Mutations in a minibinder against Mytilus NNMT

The target was NNMT from Mytilus, possibly a single domain of the protein.

Target sequence: MAKTTKILSGEDYLDQFDSKAYAGAFFSEIEIEGFSFTEFRLKTLHKIYSKGNIKGKLLLEIGSGPCIHTVIPAASWFDEIIMTDFSPSNRDMQEKWLKKDPGAHNWDKFFKYYSKLDGNEDNWQQLEAVLRPKIKRVLTCDVFKQNPLDPIQLDPVDVICTSACLESACPDKDAYHNAMKNVVSLLKPGGKLILIGILNCPHYVVGSEIFQCLSISRDEVINTVKANGLDVIELFDDDTPVEEGTTIFNGTVIILAEKKITHVGVQSL

Starting binder sequence: GKREKRQEKAAARFRRLLYGFRINGILAARDPDPKILLDNVAYAFEKMLKLLPELSPKQRVEVLEELAEAIEDIVAEWRRQA

Predicted structure:
Amino acid sequence: MAKTTKILSGEDYLDQFDSKAYAGAFFSEIEIEGFSFTEFRLKTLHKIYSKGNIKGKLLLEIGSGPCIHTVIPAASWFDEIIMTDFSPSNRDMQEKWLKKDPGAHNWDKFFKYYSKLDGNEDNWQQLEAVLRPKIKRVLTCDVFKQNPLDPIQLDPVDVICTSACLESACPDKDAYHNAMKNVVSLLKPGGKLILIGILNCPHYVVGSEIFQCLSISRDEVINTVKANGLDVIELFDDDTPVEEGTTIFNGTVIILAEKKITHVGVQSL
Amino acid sequence: GKREKRQEKAAARFRRLLYGFRINGILAARDPDPKILLDNVAYAFEKMLKLLPELSPKQRVEVLEELAEAIEDIVAEWRRQA
Repeated sequence: MAKTTKILSGEDYLDQFDSKAYAGAFFSEIEIEGFSFTEFRLKTLHKIYSKGNIKGKLLLEIGSGPCIHTVIPAASWFDEIIMTDFSPSNRDMQEKWLKKDPGAHNWDKFFKYYSKLDGNEDNWQQLEAVLRPKIKRVLTCDVFKQNPLDPIQLDPVDVICTSACLESACPDKDAYHNAMKNVVSLLKPGGKLILIGILNCPHYVVGSEIFQCLSISRDEVINTVKANGLDVIELFDDDTPVEEGTTIFNGTVIILAEKKITHVGVQSL
Repeated sequence: GKREKRQEKAAARFRRLLYGFRINGILAARDPDPKILLDNVAYAFEKMLKLLPELSPKQRVEVLEELAEAIEDIVAEWRRQA
């Protein structure tokens, strides 16, 4: 019955997030009848990277989950990729894939799909071979710390990608703003943020568990990006309600933003 | 066959929507500003109704009985919050 409807959040991710159930439920298919959030992400990331100006030494993914789907598009554009997550079970899933553990989630469909977008479907295994050695580290991140990677100190990174992470971590919009501030602090001046957001999502469901999610609008996401010292370069959105398993949310946004180059100012009189 | 597979897919989607309908309806009782949760209730209900013709007659009875139970669960939570 409904009497056991408990909402998990925060530190519950340390021991109650079923990473395998999440990956199996949401990352087994790409093309479906109707709107696919996964397909939208892959197609949009392909558009972003295909212009050829989003590249560099290091990509940092904040809140990767048990997943690699957002770093597959990045494989050819960076020397090094760092994946992160708060949940130990999510990081374990990423490590299993890196080690080719038989218990790892099977991402072959994703490599095939993305290679097809590039016109290289018959050579999809080359993309996997390029990506795997570029993922150098899997780190813990906590977006509520001023340095989300504390105690690890990185040089400022070229590009940060984050997908549906801040909404699940943050209990309110002030926390969302502050978490974004912390994440953006890792980014070089002039560096790029790729933010993949779910809109108006009041909770999400993994297996039998319900997780808190921050219900945030497109305009609120955009305003928070700008308030954190970034310029919006491109905006991709879709108003279609999304069914992701048993979860319903009301829109998607992908933002390519650039961190402003700030000059040391003269102190006001 | 093919029809049976489509009916099974439609029934499975109905039940996913039903779970979402129930959870959003229960959580809406607890939220002082339940608009988004109630929008999800309305979305799920509309889509469930549109799926009924794609189900077998037996499946229609089954999922409608499940929907009635979900509505009772929602009402019970709204009573608790009243």

All structures and effects on binding described here were computed by a prediction model, and none was measured in a laboratory.

1. L27Y replaced a leucine in the binder's first helix that rested against the target's Ile7 and His203. Predicted affinity decreased sharply, and the starting design remained the running best. The mutant could not be placed reliably on the target, so its contacts were unknown. The larger, more polar tyrosine probably did not fit the space that leucine had filled.

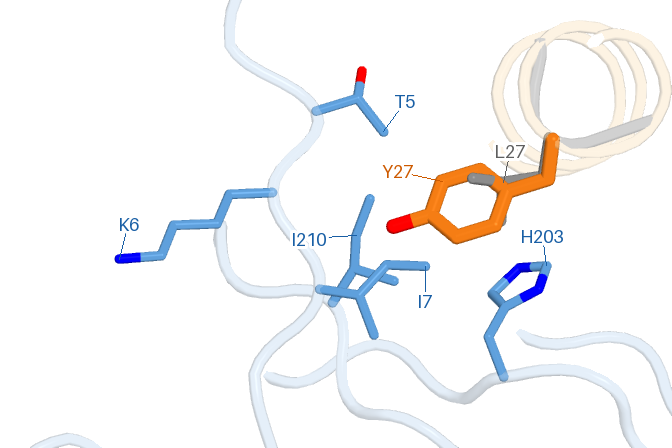
L27Y overlaid on the earlier design's pose, with the old side chain in gray, the new one in orange, and target Thr5, Lys6, Ile7, His203 and Ile210 in blue. Only one of the repeated predictions is pictured each time, with dashes for its possible hydrogen bonds; a bond that most other predictions lack is treated as absent in the text.

2. K47L removed a positive charge from the binder's second helix, where Lys47 only grazed target Glu243. This mutant scored below the running best. Leu47 made similarly faint contact, but binder Tyr43 lost its packing and hydrogen bond with Glu243, and binder Asn40 lost its hydrogen bond to the backbone of target Ile248. The lysine may have helped position the glutamate through electrostatic attraction.

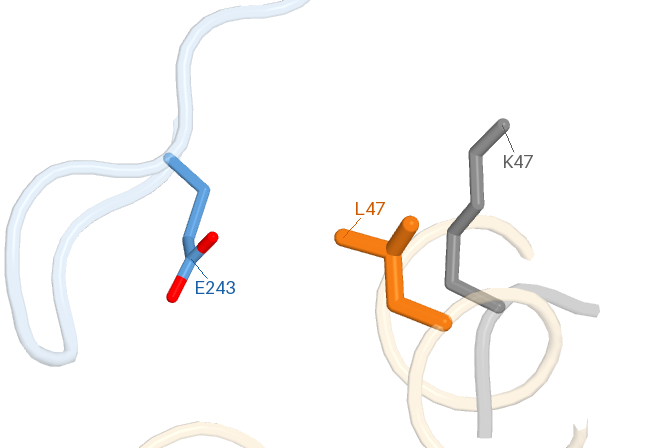
K47L beside target Glu243.

3. L18A shortened a first-helix leucine that had no lasting contact with the target. Predicted affinity increased, and the mutation was carried forward. Ala18 also stayed clear of the target, while binder Ile26 gained contact with target Thr5 and binder Tyr19 lost contact with target Val205. The helix may have settled differently, but these shifts did not clearly explain the gain.

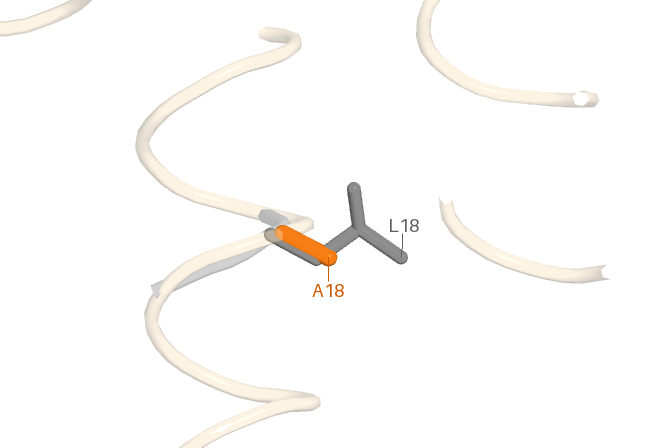
L18A, with no target residue near enough to be drawn.

4. L17V put valine in place of a first-helix leucine that lay against target Glu243. The mutant scored far below the running best. Val17 still reached Glu243, and binder Tyr19 regained target Val205, but the hydrogen bonds from binder Tyr43 to Glu243 and from binder Asn40 to the target's Ile248 backbone disappeared. Valine branches close to the backbone and suits helices less well than leucine, which may have disturbed this polar network.

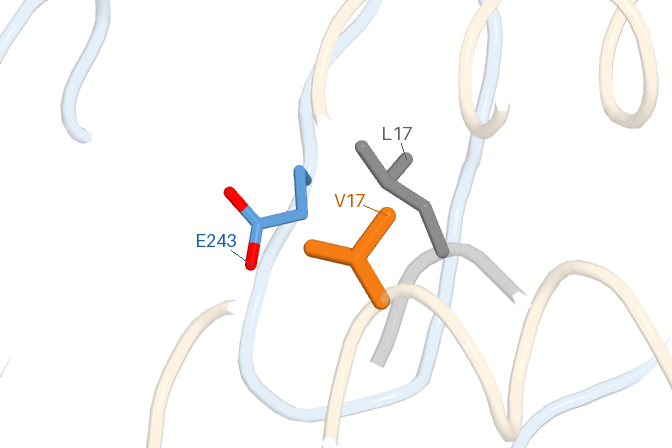
L17V with target Glu243.

5. Y43N exchanged a second-helix aromatic ring for a small amide. Tyr43 had lain across target Pro241, Glu243 and Ile248 and formed a hydrogen bond to Glu243. A large decrease in predicted affinity followed, and the model found no dependable binding arrangement. Asparagine was probably too short to cover the same surface or reach the glutamate.

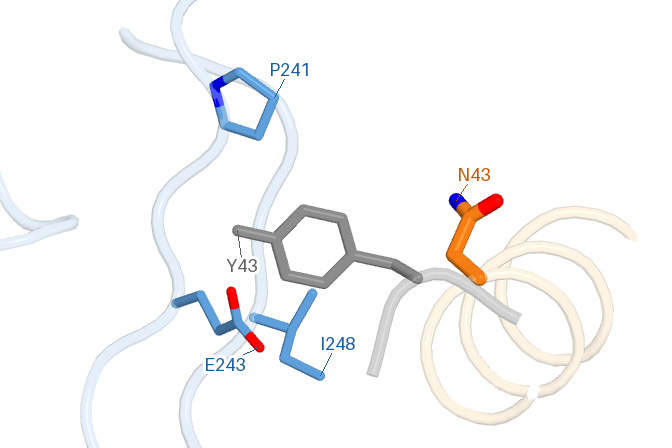
Y43N with target Pro241, Glu243 and Ile248.

6. R13N replaced the first-helix arginine that formed a salt bridge with target Glu243. Predicted affinity decreased steeply. Asn13 made no persistent target contact. Binder Arg16 and Lys47 formed salt bridges with Glu243 instead, and Arg16 also bonded to the backbone of target Gly245, but binder Asn40 lost its bond to the target's Ile248 backbone. Since the substitute bridges did not compensate, the position of the positive charge appeared to matter.

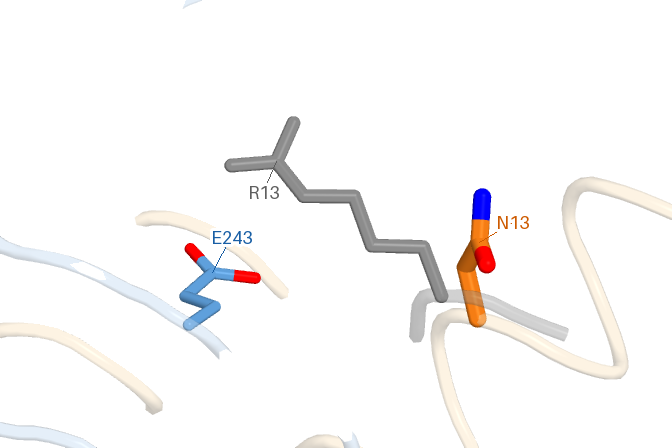
R13N and target Glu243.

7. D73N neutralized an aspartate in the binder's third helix that touched target Met1. The mutant scored about level with the running best and was not kept. Asn73 had no regular partner on the target, and binder Tyr19 picked up target Val205. Neither the negative charge nor the Met1 contact seemed to contribute much.

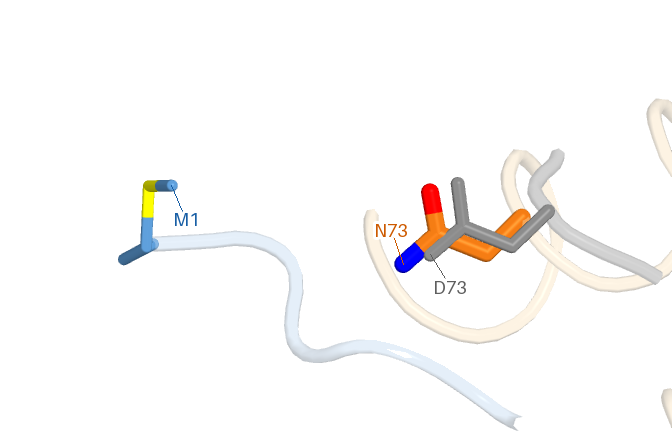
D73N with target Met1.

8. G20A added a methyl group in the first helix, where Gly20 made only glancing contact with target Thr246. This mutant scored above the running best, so G20A was carried forward with L18A. Ala20 sat against target Ile248, the residue also contacted by binder Asn40 and Tyr43. The methyl probably filled a small hydrophobic gap, and alanine's stronger preference for helices may also have steadied the backbone.

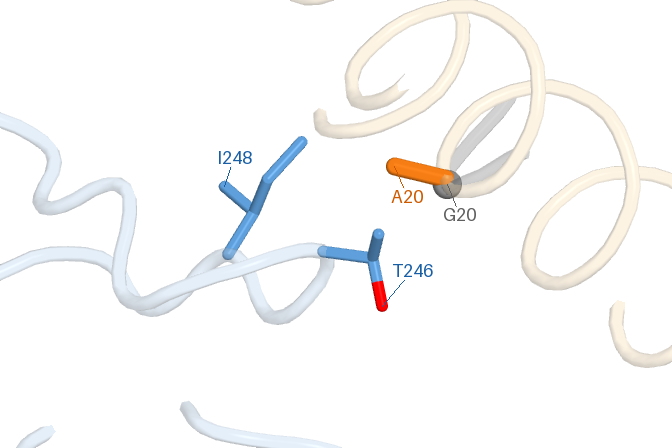
G20A with target Thr246 and Ile248.

9. D73L placed a hydrophobic side chain on the third helix, where Asp73 had no consistent target contact in the current running best. Predicted affinity was essentially unchanged, and aspartate was retained. Leu73 merely brushed target Lys3. Together with D73N, this suggested a peripheral position that tolerated charged, polar and nonpolar residues alike.

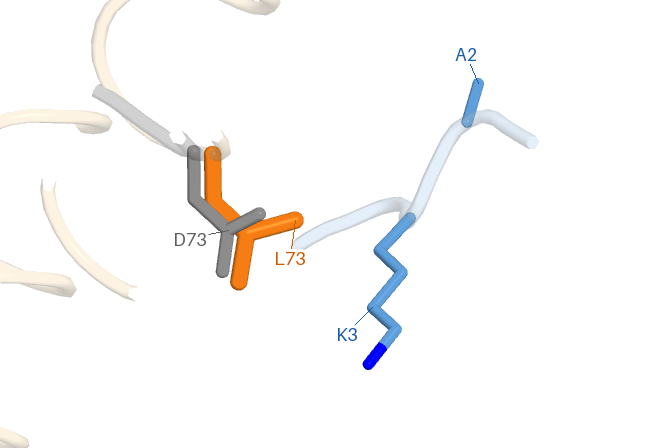
D73L with target Ala2 and Lys3.

10. N40M replaced a second-helix asparagine that pressed against target Ile248 and made hydrogen bonds to its backbone and to target Asn250. The result was a large decrease in predicted affinity. Met40 touched target Ile248, Phe249 and Asn250, but the hydrogen bonds were gone. Broader packing apparently could not replace the amide, perhaps because it left polar target atoms covered and without partners.

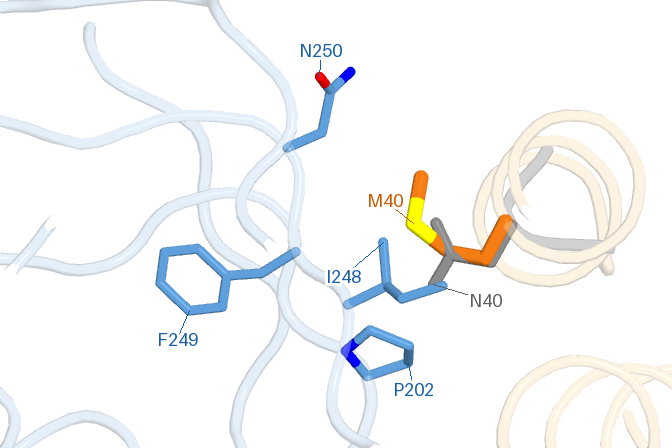
N40M with target Pro202, Ile248, Phe249 and Asn250.

11. I36Y enlarged a second-helix residue that rested on the target loop residues Asn200 and Pro202. It scored below the running best. Tyr36 kept those contacts, reached target Ser215 and added a hydrogen bond to Asn200, so the contacts alone did not account for the decrease. Accommodating the bulky ring may have cost more than the new interactions returned.

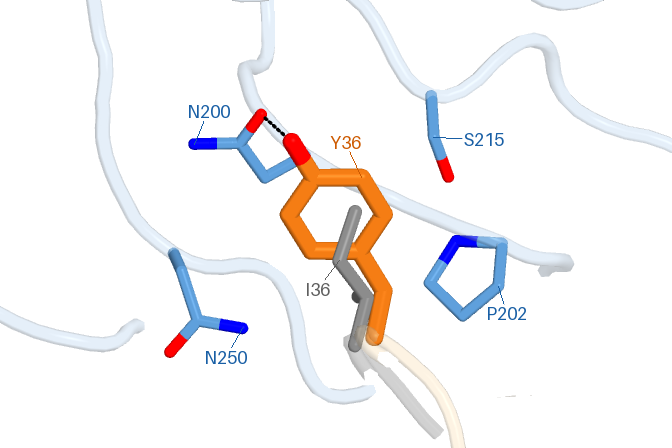
I36Y with target Asn200, Pro202, Ser215 and Asn250.

12. Y19E swapped a first-helix tyrosine, then in contact with target Met1 and Thr246, for glutamate. Predicted affinity increased, and Y19E joined L18A and G20A in the running best. Glu19 stayed against Thr246 and formed a hydrogen bond to the backbone of target Ala2, while binder Ala20 gained contact with Thr246. A carboxylate readily accepts hydrogen bonds from backbone amides, so it may have held the start of the target chain better than the ring did.

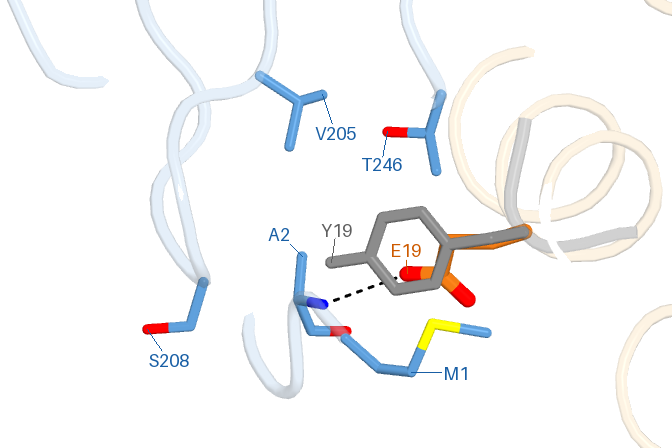
Y19E with target Met1, Ala2, Val205, Ser208 and Thr246.

13. I36L changed the branching of the second-helix side chain that touched target Asn200 and Pro202. Predicted affinity held roughly steady, and isoleucine stayed. Leu36 kept the Asn200 contact and lost the one with Pro202. Taken with I36Y, this suggested that a medium-sized aliphatic residue suited the site and that its exact shape mattered less.

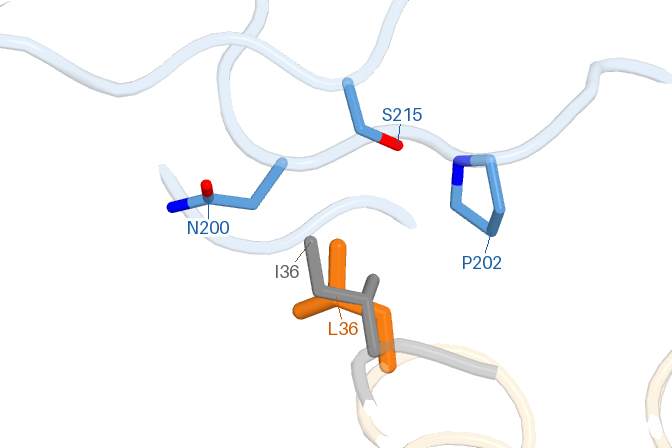
I36L with target Asn200, Pro202 and Ser215.

14. R16T put a short, neutral residue in place of a first-helix arginine that lay along target Gly245 and Thr246. The mutant scored about the same as the running best and was not adopted. Thr16 touched the same loop residues. The position therefore seemed to supply surface contact, with little need for arginine's length or charge.

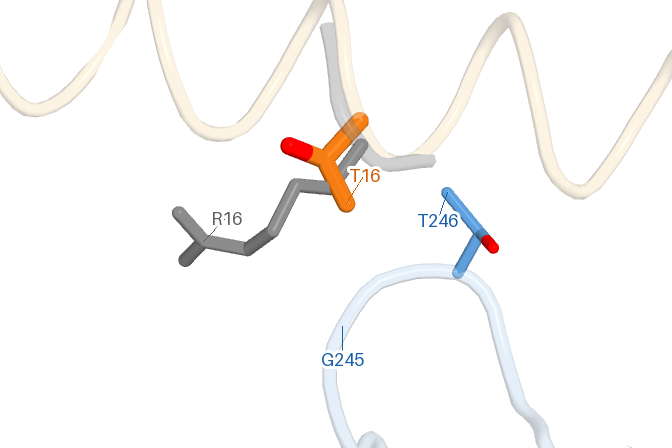
R16T with target Gly245 and Thr246.

15. E19F put an aromatic ring where binder Glu19 had touched target Thr246 and bonded to the backbone of target Ala2. Predicted affinity decreased. Phe19 lay against target Val205 and Thr246, but the Ala2 bond was lost. Binder Ala20 also parted from Thr246, and target Thr5 lost its packing with binder Ile26 and a hydrogen bond with binder Arg30. Both tyrosine and phenylalanine thus scored below glutamate, consistent with a polar link to the start of the target chain being worth more than aromatic packing.

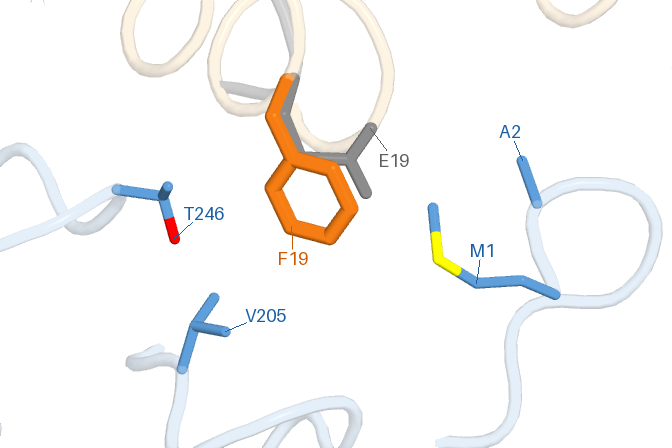
E19F with target Met1, Ala2, Val205 and Thr246.

16. L37A trimmed the second-helix leucine that sat on target Pro202. This mutant scored far below the running best. Ala37 hardly reached the proline, and although binder Leu27 gained contact with it, binder Arg30 lost a hydrogen bond to target Thr5. The smaller side chain probably left a gap over the nonpolar proline ring that Leu27 could not fill.

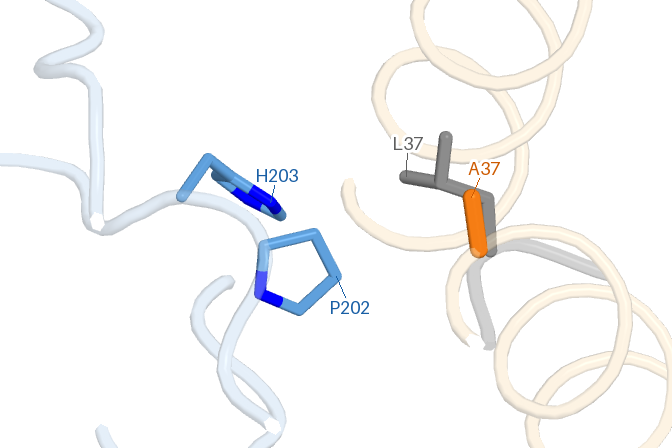
L37A with target Pro202 and His203.

17. A42D introduced a negative charge at a second-helix alanine that had no sustained contact with the target. There was no appreciable change in predicted affinity, and alanine was kept. Asp42 did not engage the target either, so the side chain probably pointed away from the interface.

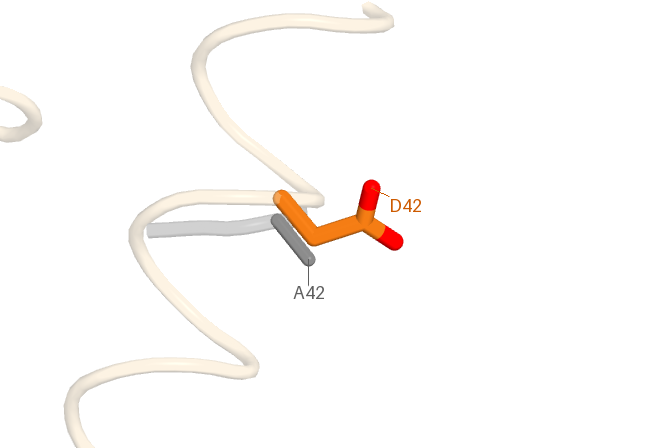
A42D, with no target residue close enough to show.

The best design overall carried L18A, Y19E and G20A. It scored far above the starting design, and its interface was predicted with confidence.

Final binder sequence: GKREKRQEKAAARFRRLAEAFRINGILAARDPDPKILLDNVAYAFEKMLKLLPELSPKQRVEVLEELAEAIEDIVAEWRRQA

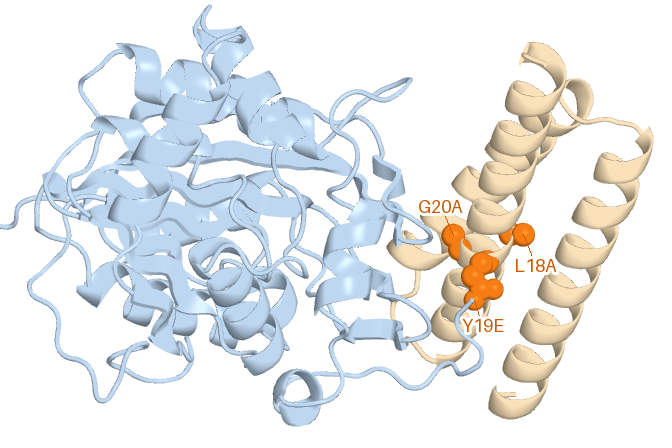
The whole final complex, with the target in pale blue, the binder in pale orange and the side chains that differ from the start as orange spheres.

The predictions favored a binder that met the target with its first two helices. Around target Glu243, they favored arginine at binder position 13 for the salt bridge, tyrosine at 43 for packing and hydrogen bonding, leucine at 17 and lysine at 47. At target Ile248 and Asn250, they favored the hydrogen-bonding amide of binder Asn40, with alanine over glycine at 20. Aliphatic residues suited the neighboring surface: binder Leu37 on target Pro202, isoleucine or leucine at 36, and binder Leu27 against target Ile7 and His203.

Near the start of the target chain, the predictions favored glutamate at binder position 19, bonded to the Ala2 backbone. Binder Arg22 and Arg30 bonded to target Ala2 and Thr5 respectively, binder Ile26 touched Thr5, and binder Ile23 lay on target His203 and Ile210, but none of these binder residues was mutated. Alanine was preferred to leucine at binder position 18 for unclear reasons, while 16, 42 and 73 tolerated the substitutions tried.

The predictions weighed against aromatic rings at binder positions 19, 27 and 36, smaller side chains at 17, 37 and 43, loss of positive charge at 13 or 47, and trading the hydrogen bonds at 40 for hydrophobic bulk.